Reading a nanobody interface against a potassium transporter

The starting design was a 123-residue nanobody that sat against a loop-rich surface of a potassium transporter, using both its CDR loops and one face of its framework. Every structure here, and every gain or loss in binding, was computed rather than measured.

The target sequence, possibly a single domain of the protein: MTQLGIRSESFGAGDQSWLGSRHGTETPKSATLDPAAWTAKTVDGRIKSGEPYAVVSGLAVPYNAAGSGGTNVLAGFVFTDQSVKPGAGNLTFPGIWHGRIILSKLPSTVAADATTTGQFTLEA

The starting nanobody: DVQLVESGGGLVQAGGSLRLSCAASGFTISDTFMYWGRQAPGKGREWVSGINAGGGKTYYASSVKGRFTISRDNAKNTLYLQMNNLKPEDTALYYCATSKSPSPGSDSYKSYWGQGTQVTVSS

The two are predicted to dock like this:
Amino acid sequence: MTQLGIRSESFGAGDQSWLGSRHGTETPKSATLDPAAWTAKTVDGRIKSGEPYAVVSGLAVPYNAAGSGGTNVLAGFVFTDQSVKPGAGNLTFPGIWHGRIILSKLPSTVAADATTTGQFTLEA
Amino acid sequence: DVQLVESGGGLVQAGGSLRLSCAASGFTISDTFMYWGRQAPGKGREWVSGINAGGGKTYYASSVKGRFTISRDNAKNTLYLQMNNLKPEDTALYYCATSKSPSPGSDSYKSYWGQGTQVTVSS
Repeated sequence: MTQLGIRSESFGAGDQSWLGSRHGTETPKSATLDPAAWTAKTVDGRIKSGEPYAVVSGLAVPYNAAGSGGTNVLAGFVFTDQSVKPGAGNLTFPGIWHGRIILSKLPSTVAADATTTGQFTLEA
Repeated sequence: DVQLVESGGGLVQAGGSLRLSCAASGFTISDTFMYWGRQAPGKGREWVSGINAGGGKTYYASSVKGRFTISRDNAKNTLYLQMNNLKPEDTALYYCATSKSPSPGSDSYKSYWGQGTQVTVSS
């Protein structure tokens, strides 16, 4: 049934088409980011839903398969668009750590064989 | 049928407080991730705050952290947003929302939100 206000796009949460199922979305894992580390992934004051992250020294940083120091270990995906302000302190956000992920829908590249601490099915 | 009905908005002076309510029906809010979004004139839609299933973890956009508190009352199947120290930039139409399967056994993943409640903060 169509309910008033229902849309395919999550209101304010961003484009979540990268989620292959609802598995893992009820209880996302808390992760903390420093906005200064995310400037390359911040567009119009927002970090997009689906951005992959690694955890380095207790902070979520952009995942980089070519990186080192732990940045090349996929820890999760940003669940909802995160509005960030320049100069704001660290931000705790909901991260997806397990489930089916549709790689072609992600805002940034993740290979199907990515090294990960999560429990993902990474699908093309 | 999934329904979300927001209320509690209004006109308030800067520095004031409002408490928004979101009455849910057709599903149990304690089993889903619930959140508040807002849309201000001249700006895109913005995620504001979220609360996980079970209610143990809450999340806030940096612009509202320390001023807003998300909570819920499972017995009333109702989500809340307590907004303190309101600023003119908080003026927006506020929606409560969730993303879930529309029915048991469905692989569909859909977003649901209500019609919203207007919050207007004057200087």

Residues are numbered sequentially along each chain, not by an antibody scheme. In CDR1, Phe33 lay against the target's Pro28, Phe79 and Pro94. In CDR2, Tyr59 covered target Ser30 and the strand from Thr92 to Pro94, while Ser99 and Tyr109 of CDR3 both hydrogen-bonded to target Gln16. Framework residues, including Arg45, Tyr95 and Trp113, gathered around the target's Phe11. Each variant was made from, and compared with, the best design so far, called the template.

With Asn52→Tyr in CDR2, predicted affinity was far lower. The asparagine had only grazed target Glu26, Thr27 and Pro28. The variant could not be placed reliably on the target, so it is only an inference that the ring needed more room than the site offered.

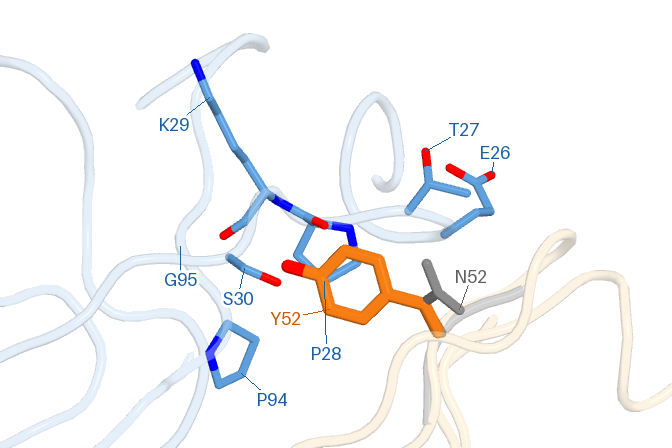
Asn52→Tyr laid onto the template's pose, with the old side chain in gray, the new one in orange and target residues, including Glu26, Thr27 and Pro28, in blue. The close-ups each come from a single predicted structure, whose polar contacts are dashed; the text goes by what most predictions agree on, which may be fewer bonds.

Tyr35→Arg in CDR1 scored far below the template. The tyrosine had rested on target Ala13, and no dependable pose emerged with arginine. A flexible, charged side chain is probably a poor partner for alanine's methyl group.

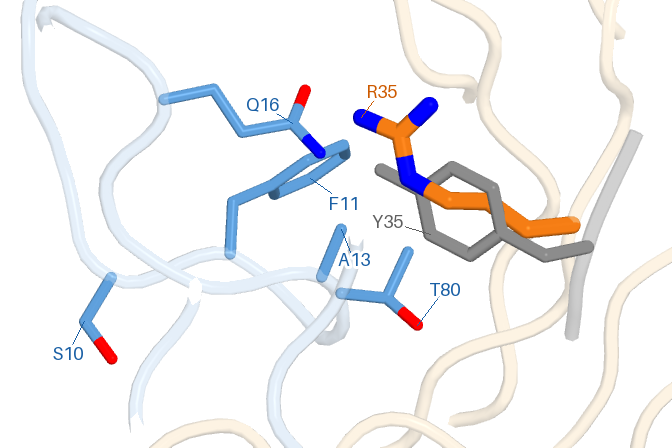
Tyr35→Arg near target Phe11, Ala13 and Gln16.

Computed binding went down sharply with Ser99→Ile in CDR3. Isoleucine has no hydroxyl to keep the serine's hydrogen bond to target Gln16, and the variant's placement was too uncertain to show whether anything took the place of that bond.

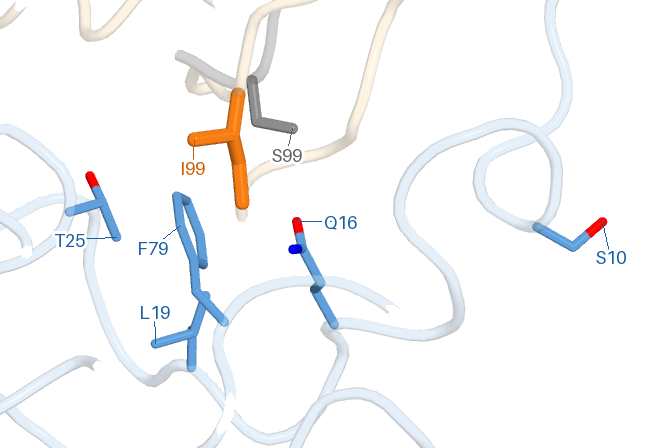
Ser99→Ile with target Gln16, Leu19 and Phe79.

Ser111→Thr, further along CDR3, lowered predicted affinity. The serine had touched and hydrogen-bonded to target Ser10. Threonine keeps the hydroxyl and adds only a methyl group, and without a trustworthy pose the contacts did not explain the loss.

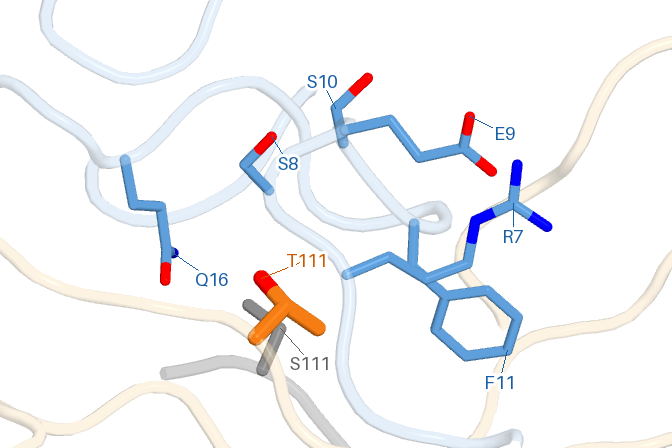
Ser111→Thr beside target Glu9, Ser10 and Phe11.

The Tyr35→Ser variant scored far below the template and had no well-defined binding position. Serine retains a hydroxyl but gives up the ring that had been available to cover target Ala13. Taken with the arginine result, this suggested that the aromatic surface mattered.

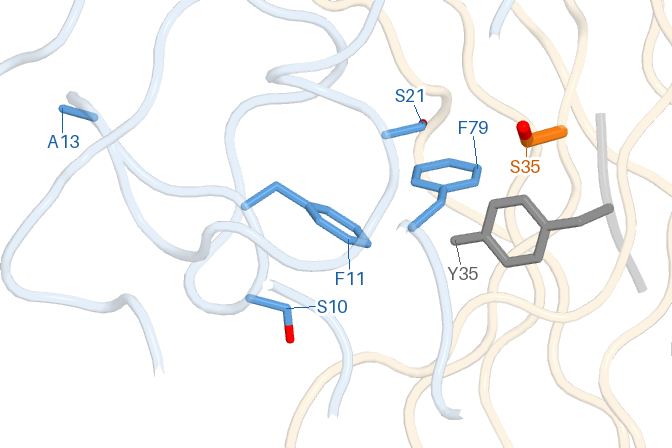
Tyr35→Ser with target Phe11, Ala13 and Phe79.

Phe33→Glu in CDR1 sent computed binding steeply down. The phenylalanine had nestled against target Pro28, Phe79 and Pro94, whose nonpolar rings suit an aromatic partner. No reliable pose was found for the variant, but burying a carboxylate in that patch would likely be costly.

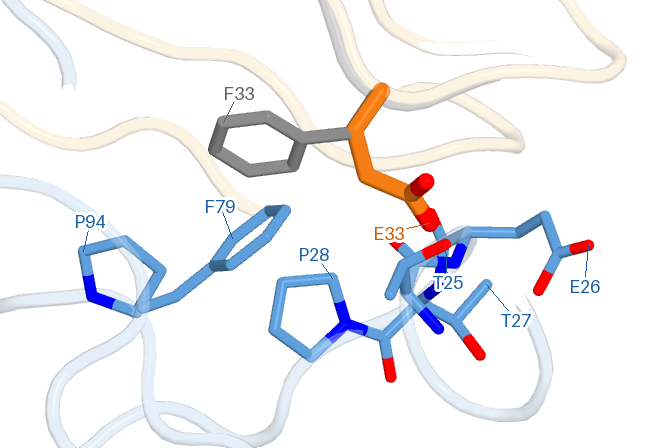
Phe33→Glu laid onto the template's pose, facing target Pro28, Phe79 and Pro94.

With Tyr109→Leu in CDR3, predicted affinity was higher, and this variant replaced the starting design as the template. The tyrosine had hydrogen-bonded to target Gln16 and lain against Gln16, Leu19, Arg22 and Thr25. Leucine kept only the packing against target Leu19 and Arg22. Lost contacts do not explain a gain, though a smaller nonpolar side chain may have fitted this spot more comfortably.

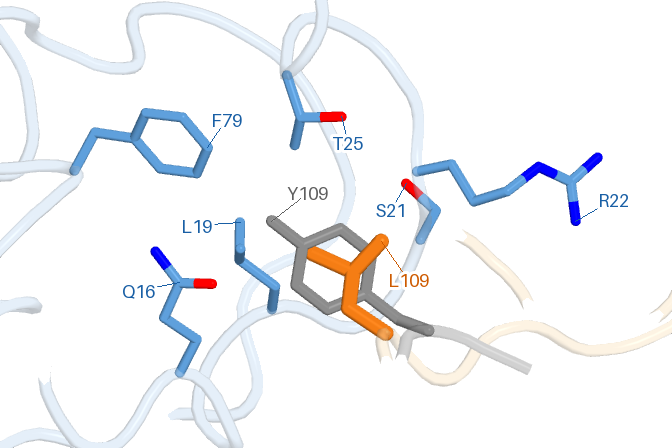
Tyr109→Leu among target Gln16, Leu19, Arg22 and Thr25.

Tyr112→Val, also in CDR3, scored below the new template. The tyrosine had leaned on target Leu4, whereas valine found no lasting contact and the nanobody shifted. Binder Asp31 gained a backbone hydrogen bond to target Arg22, binder Tyr59 bonded to the backbone of target Pro28, and binder Ser108 met target Ser17. In exchange, binder Ser62 lost its hydrogen bond to the backbone of target Ser83, and binder Asp107 lost a salt bridge to target Arg100. The new contacts apparently did not make up for the old ones.

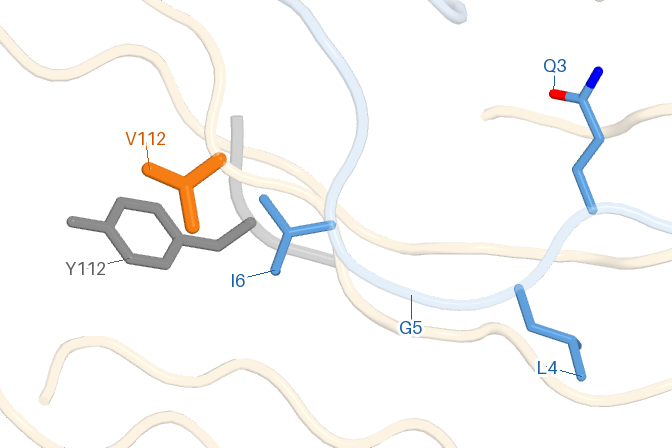
Tyr112→Val beside the target stretch from Gln3 to Ile6.

Computed binding went far down with Asn52→Phe, and the variant had no settled pose. Phenylalanine lacks tyrosine's hydroxyl yet also fared badly, which pointed to the ring's bulk, or the loss of the amide, next to target Glu26, Thr27 and Pro28.

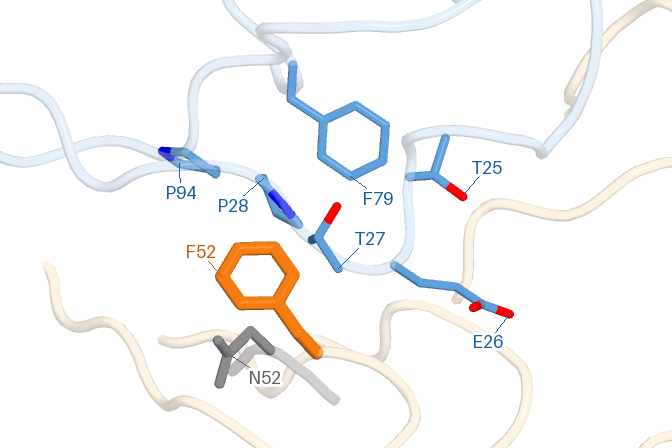
Asn52→Phe near target Glu26, Thr27 and Pro28.

Ser99→Gly gave a much lower predicted affinity. Removing the side chain took away the hydroxyl that had bonded to target Gln16 and offered nothing in return. Glycine may also have loosened the base of CDR3, although the modelled complex was too uncertain to tell.

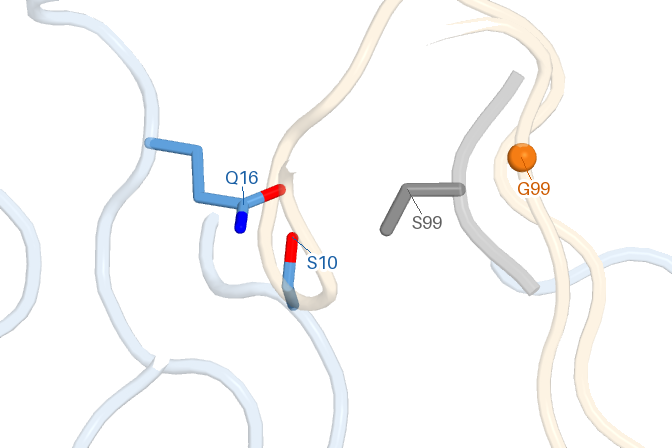
Ser99→Gly laid onto the template's pose, with target Ser10 and Gln16.

The Ser111→Lys variant scored below the template. In the template, Ser111 had made a backbone-to-backbone hydrogen bond with target Gly5. Lysine instead lay against target Gln16, and neighboring binder Tyr112 lost its hold on target Leu4. Binder Asn52 gained contacts with target Thr27 and Pro28, and binder Asp107 a backbone hydrogen bond with target Arg22, but these seemingly did not offset the losses.

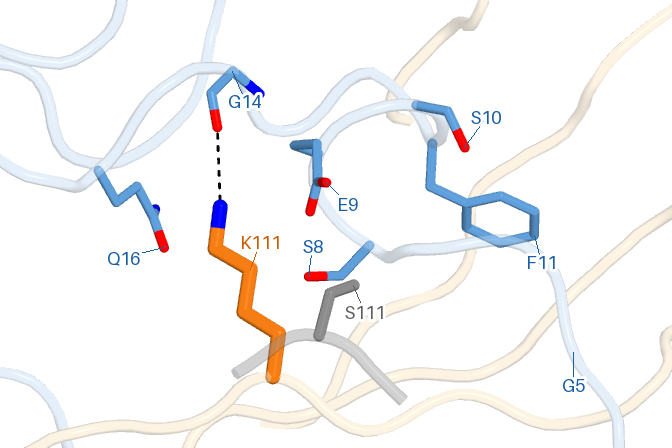
Ser111→Lys with target Gly5, Ser10 and Gln16.

For Tyr59→Lys in CDR2, predicted affinity was far lower. The tyrosine had hydrogen-bonded to target Ser30 and spread across Ser30, Thr92, Phe93 and Pro94. The variant yielded no credible pose, plausibly because a thin, charged chain cannot cover a strand surface as a flat ring does.

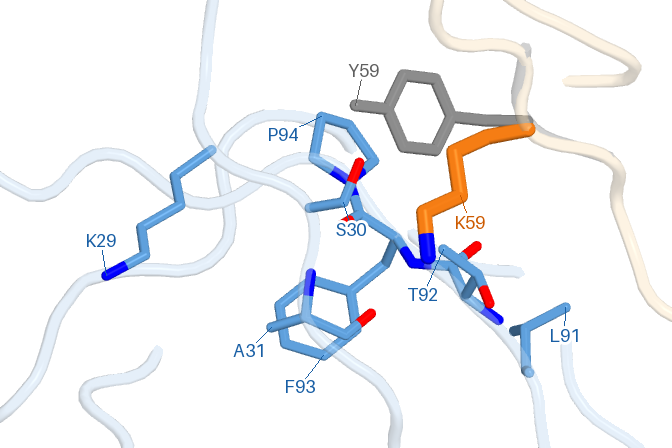
Tyr59→Lys laid onto the template's pose, over target Ser30, Thr92, Phe93 and Pro94.

Ser99→Ile, now made alongside Leu109, sent computed binding sharply up and was carried into the template. The serine's hydrogen bond to target Gln16 gave way to packing against Gln16 and Phe79. Binder Asn52 also settled onto target Thr27 and Pro28 and hydrogen-bonded to the Pro28 backbone, while binder Tyr59 lost its hydrogen bond to target Ser30.

The same mutation had scored far below the starting design, and the two Ile99 variants differed only at position 109. Since Tyr109 had also reached target Gln16, a reasonable inference is that tyrosine and isoleucine competed for space, and that leucine left room for isoleucine to meet the nonpolar ring of target Phe79.

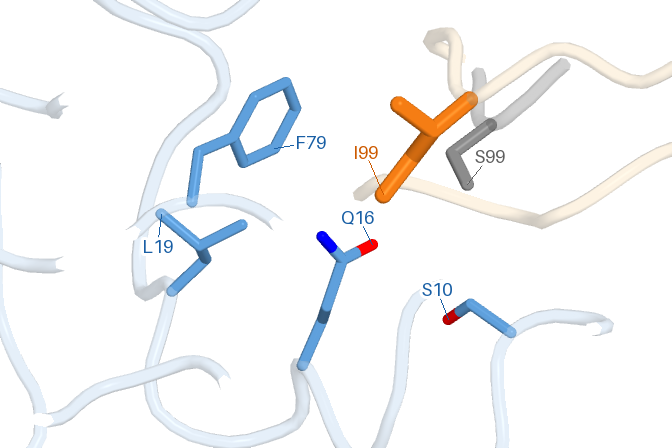
Ser99→Ile with target Ser10, Gln16, Leu19 and Phe79.

Phe33→Ile scored far below this template, in which the phenylalanine touched target Glu26 as well as Pro28, Phe79 and Pro94. The variant could not be positioned with confidence. Nonpolar character alone appeared insufficient, perhaps because a short, branched side chain cannot span the patch.

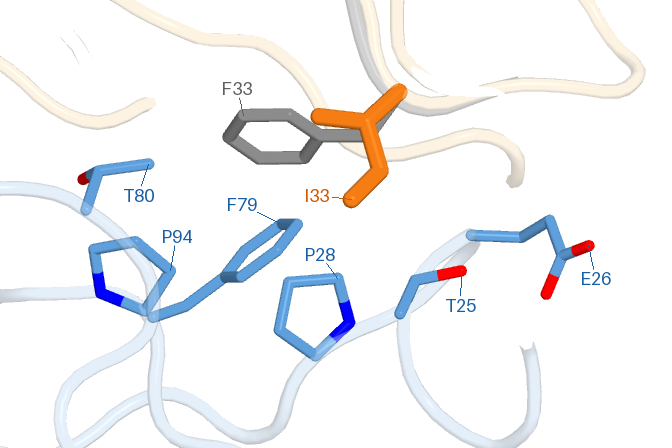
Phe33→Ile laid onto the template's pose, near target Glu26, Pro28, Phe79 and Pro94.

Predicted affinity was much lower with Phe33→Asp, which also left the pose unresolved. Like glutamate, aspartate would put a negative charge against nonpolar rings, and target Glu26 might repel it as well.

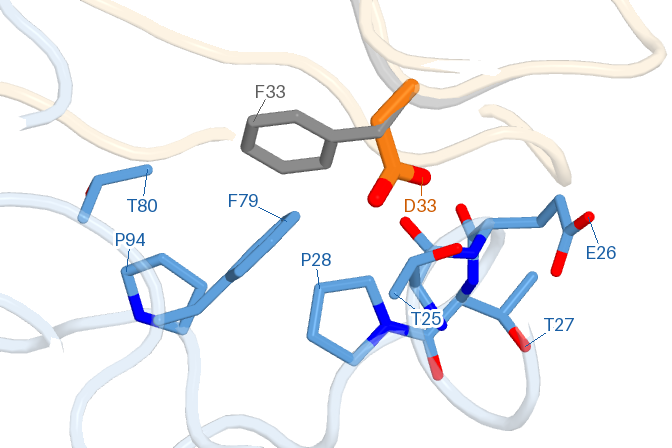
Phe33→Asp laid onto the template's pose, with target Glu26, Pro28, Phe79 and Pro94.

With Phe33→His, computed binding went down a long way, and no convincing complex emerged. Histidine is flat and aromatic, but smaller and more polar than phenylalanine. Together, the mutations at this position suggested that the target patch needs a side chain that is both broad and nonpolar.

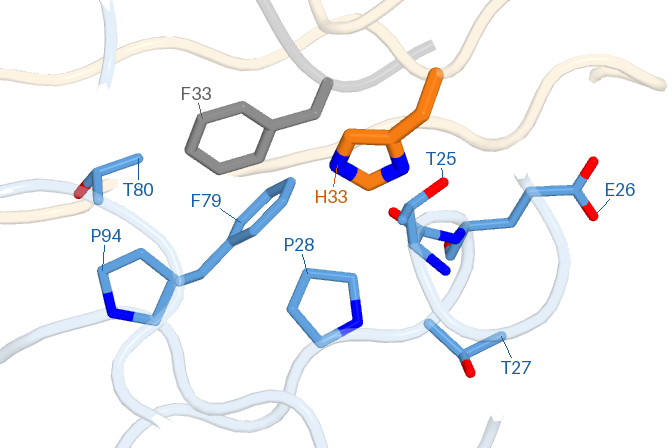
Phe33→His facing target Pro28, Phe79 and Pro94.

Asn52→Leu scored far below the template. The asparagine by now lay against target Thr27 and Pro28 and hydrogen-bonded to the Pro28 backbone, a bond that the similarly sized leucine side chain cannot make. The variant's pose was uncertain, but the result suggested that losing the amide, and not just adding bulk, could also have hurt the tyrosine and phenylalanine variants.

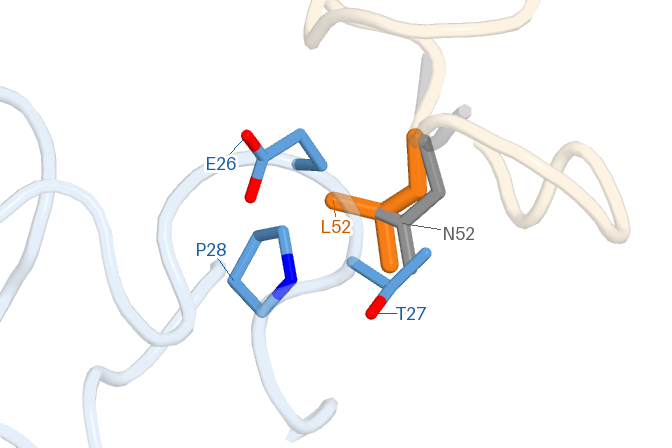
Asn52→Leu laid onto the template's pose, beside target Glu26, Thr27 and Pro28.

The best design overall carried Tyr109→Leu and Ser99→Ile. Its predicted affinity was far higher than that of the starting design, and its interface was modelled with moderate confidence.

Its sequence: DVQLVESGGGLVQAGGSLRLSCAASGFTISDTFMYWGRQAPGKGREWVSGINAGGGKTYYASSVKGRFTISRDNAKNTLYLQMNNLKPEDTALYYCATIKSPSPGSDSLKSYWGQGTQVTVSS

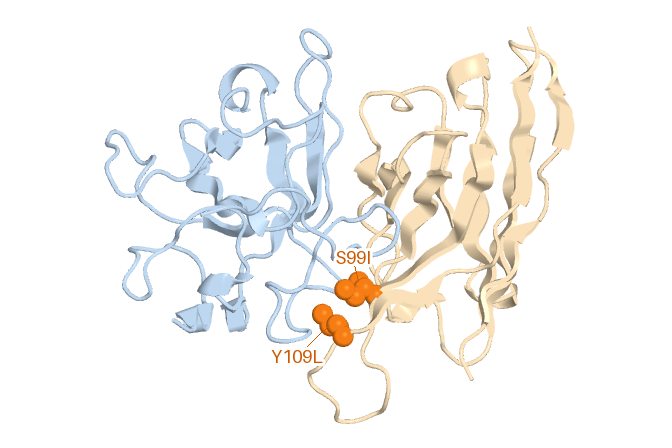
The whole final complex, with the target in pale blue, the nanobody in pale orange and the side chains from Ser99→Ile and Tyr109→Leu as orange spheres.

In this complex, the framework's Arg45, Tyr95 and Trp113 still surrounded target Phe11, and its Trp47 lay against target Gly12, Ala13, Thr80 and Gln82. None of these binder residues was mutated, so their importance was suggested by contacts alone.

For a binder to this target, the predictions favored aromatic side chains at the heart of the CDR contacts: Phe33 on the target's Pro28, Phe79 and Pro94, Tyr35 on its Ala13, and Tyr59 across its Ser30 and Thr92 to Pro94. They favored a small amide at binder position 52, able to bond to the backbone of target Pro28. In CDR3 they favored an aliphatic pair, with Leu109 against target Leu19 and Arg22 and Ile99 against target Gln16 and Phe79, along with serine at 111 and tyrosine at 112. They argued against charged or smaller replacements for the aromatics, bulky or nonpolar residues at 52, threonine or lysine at 111, glycine at 99, and isoleucine at 99 while tyrosine remained at 109.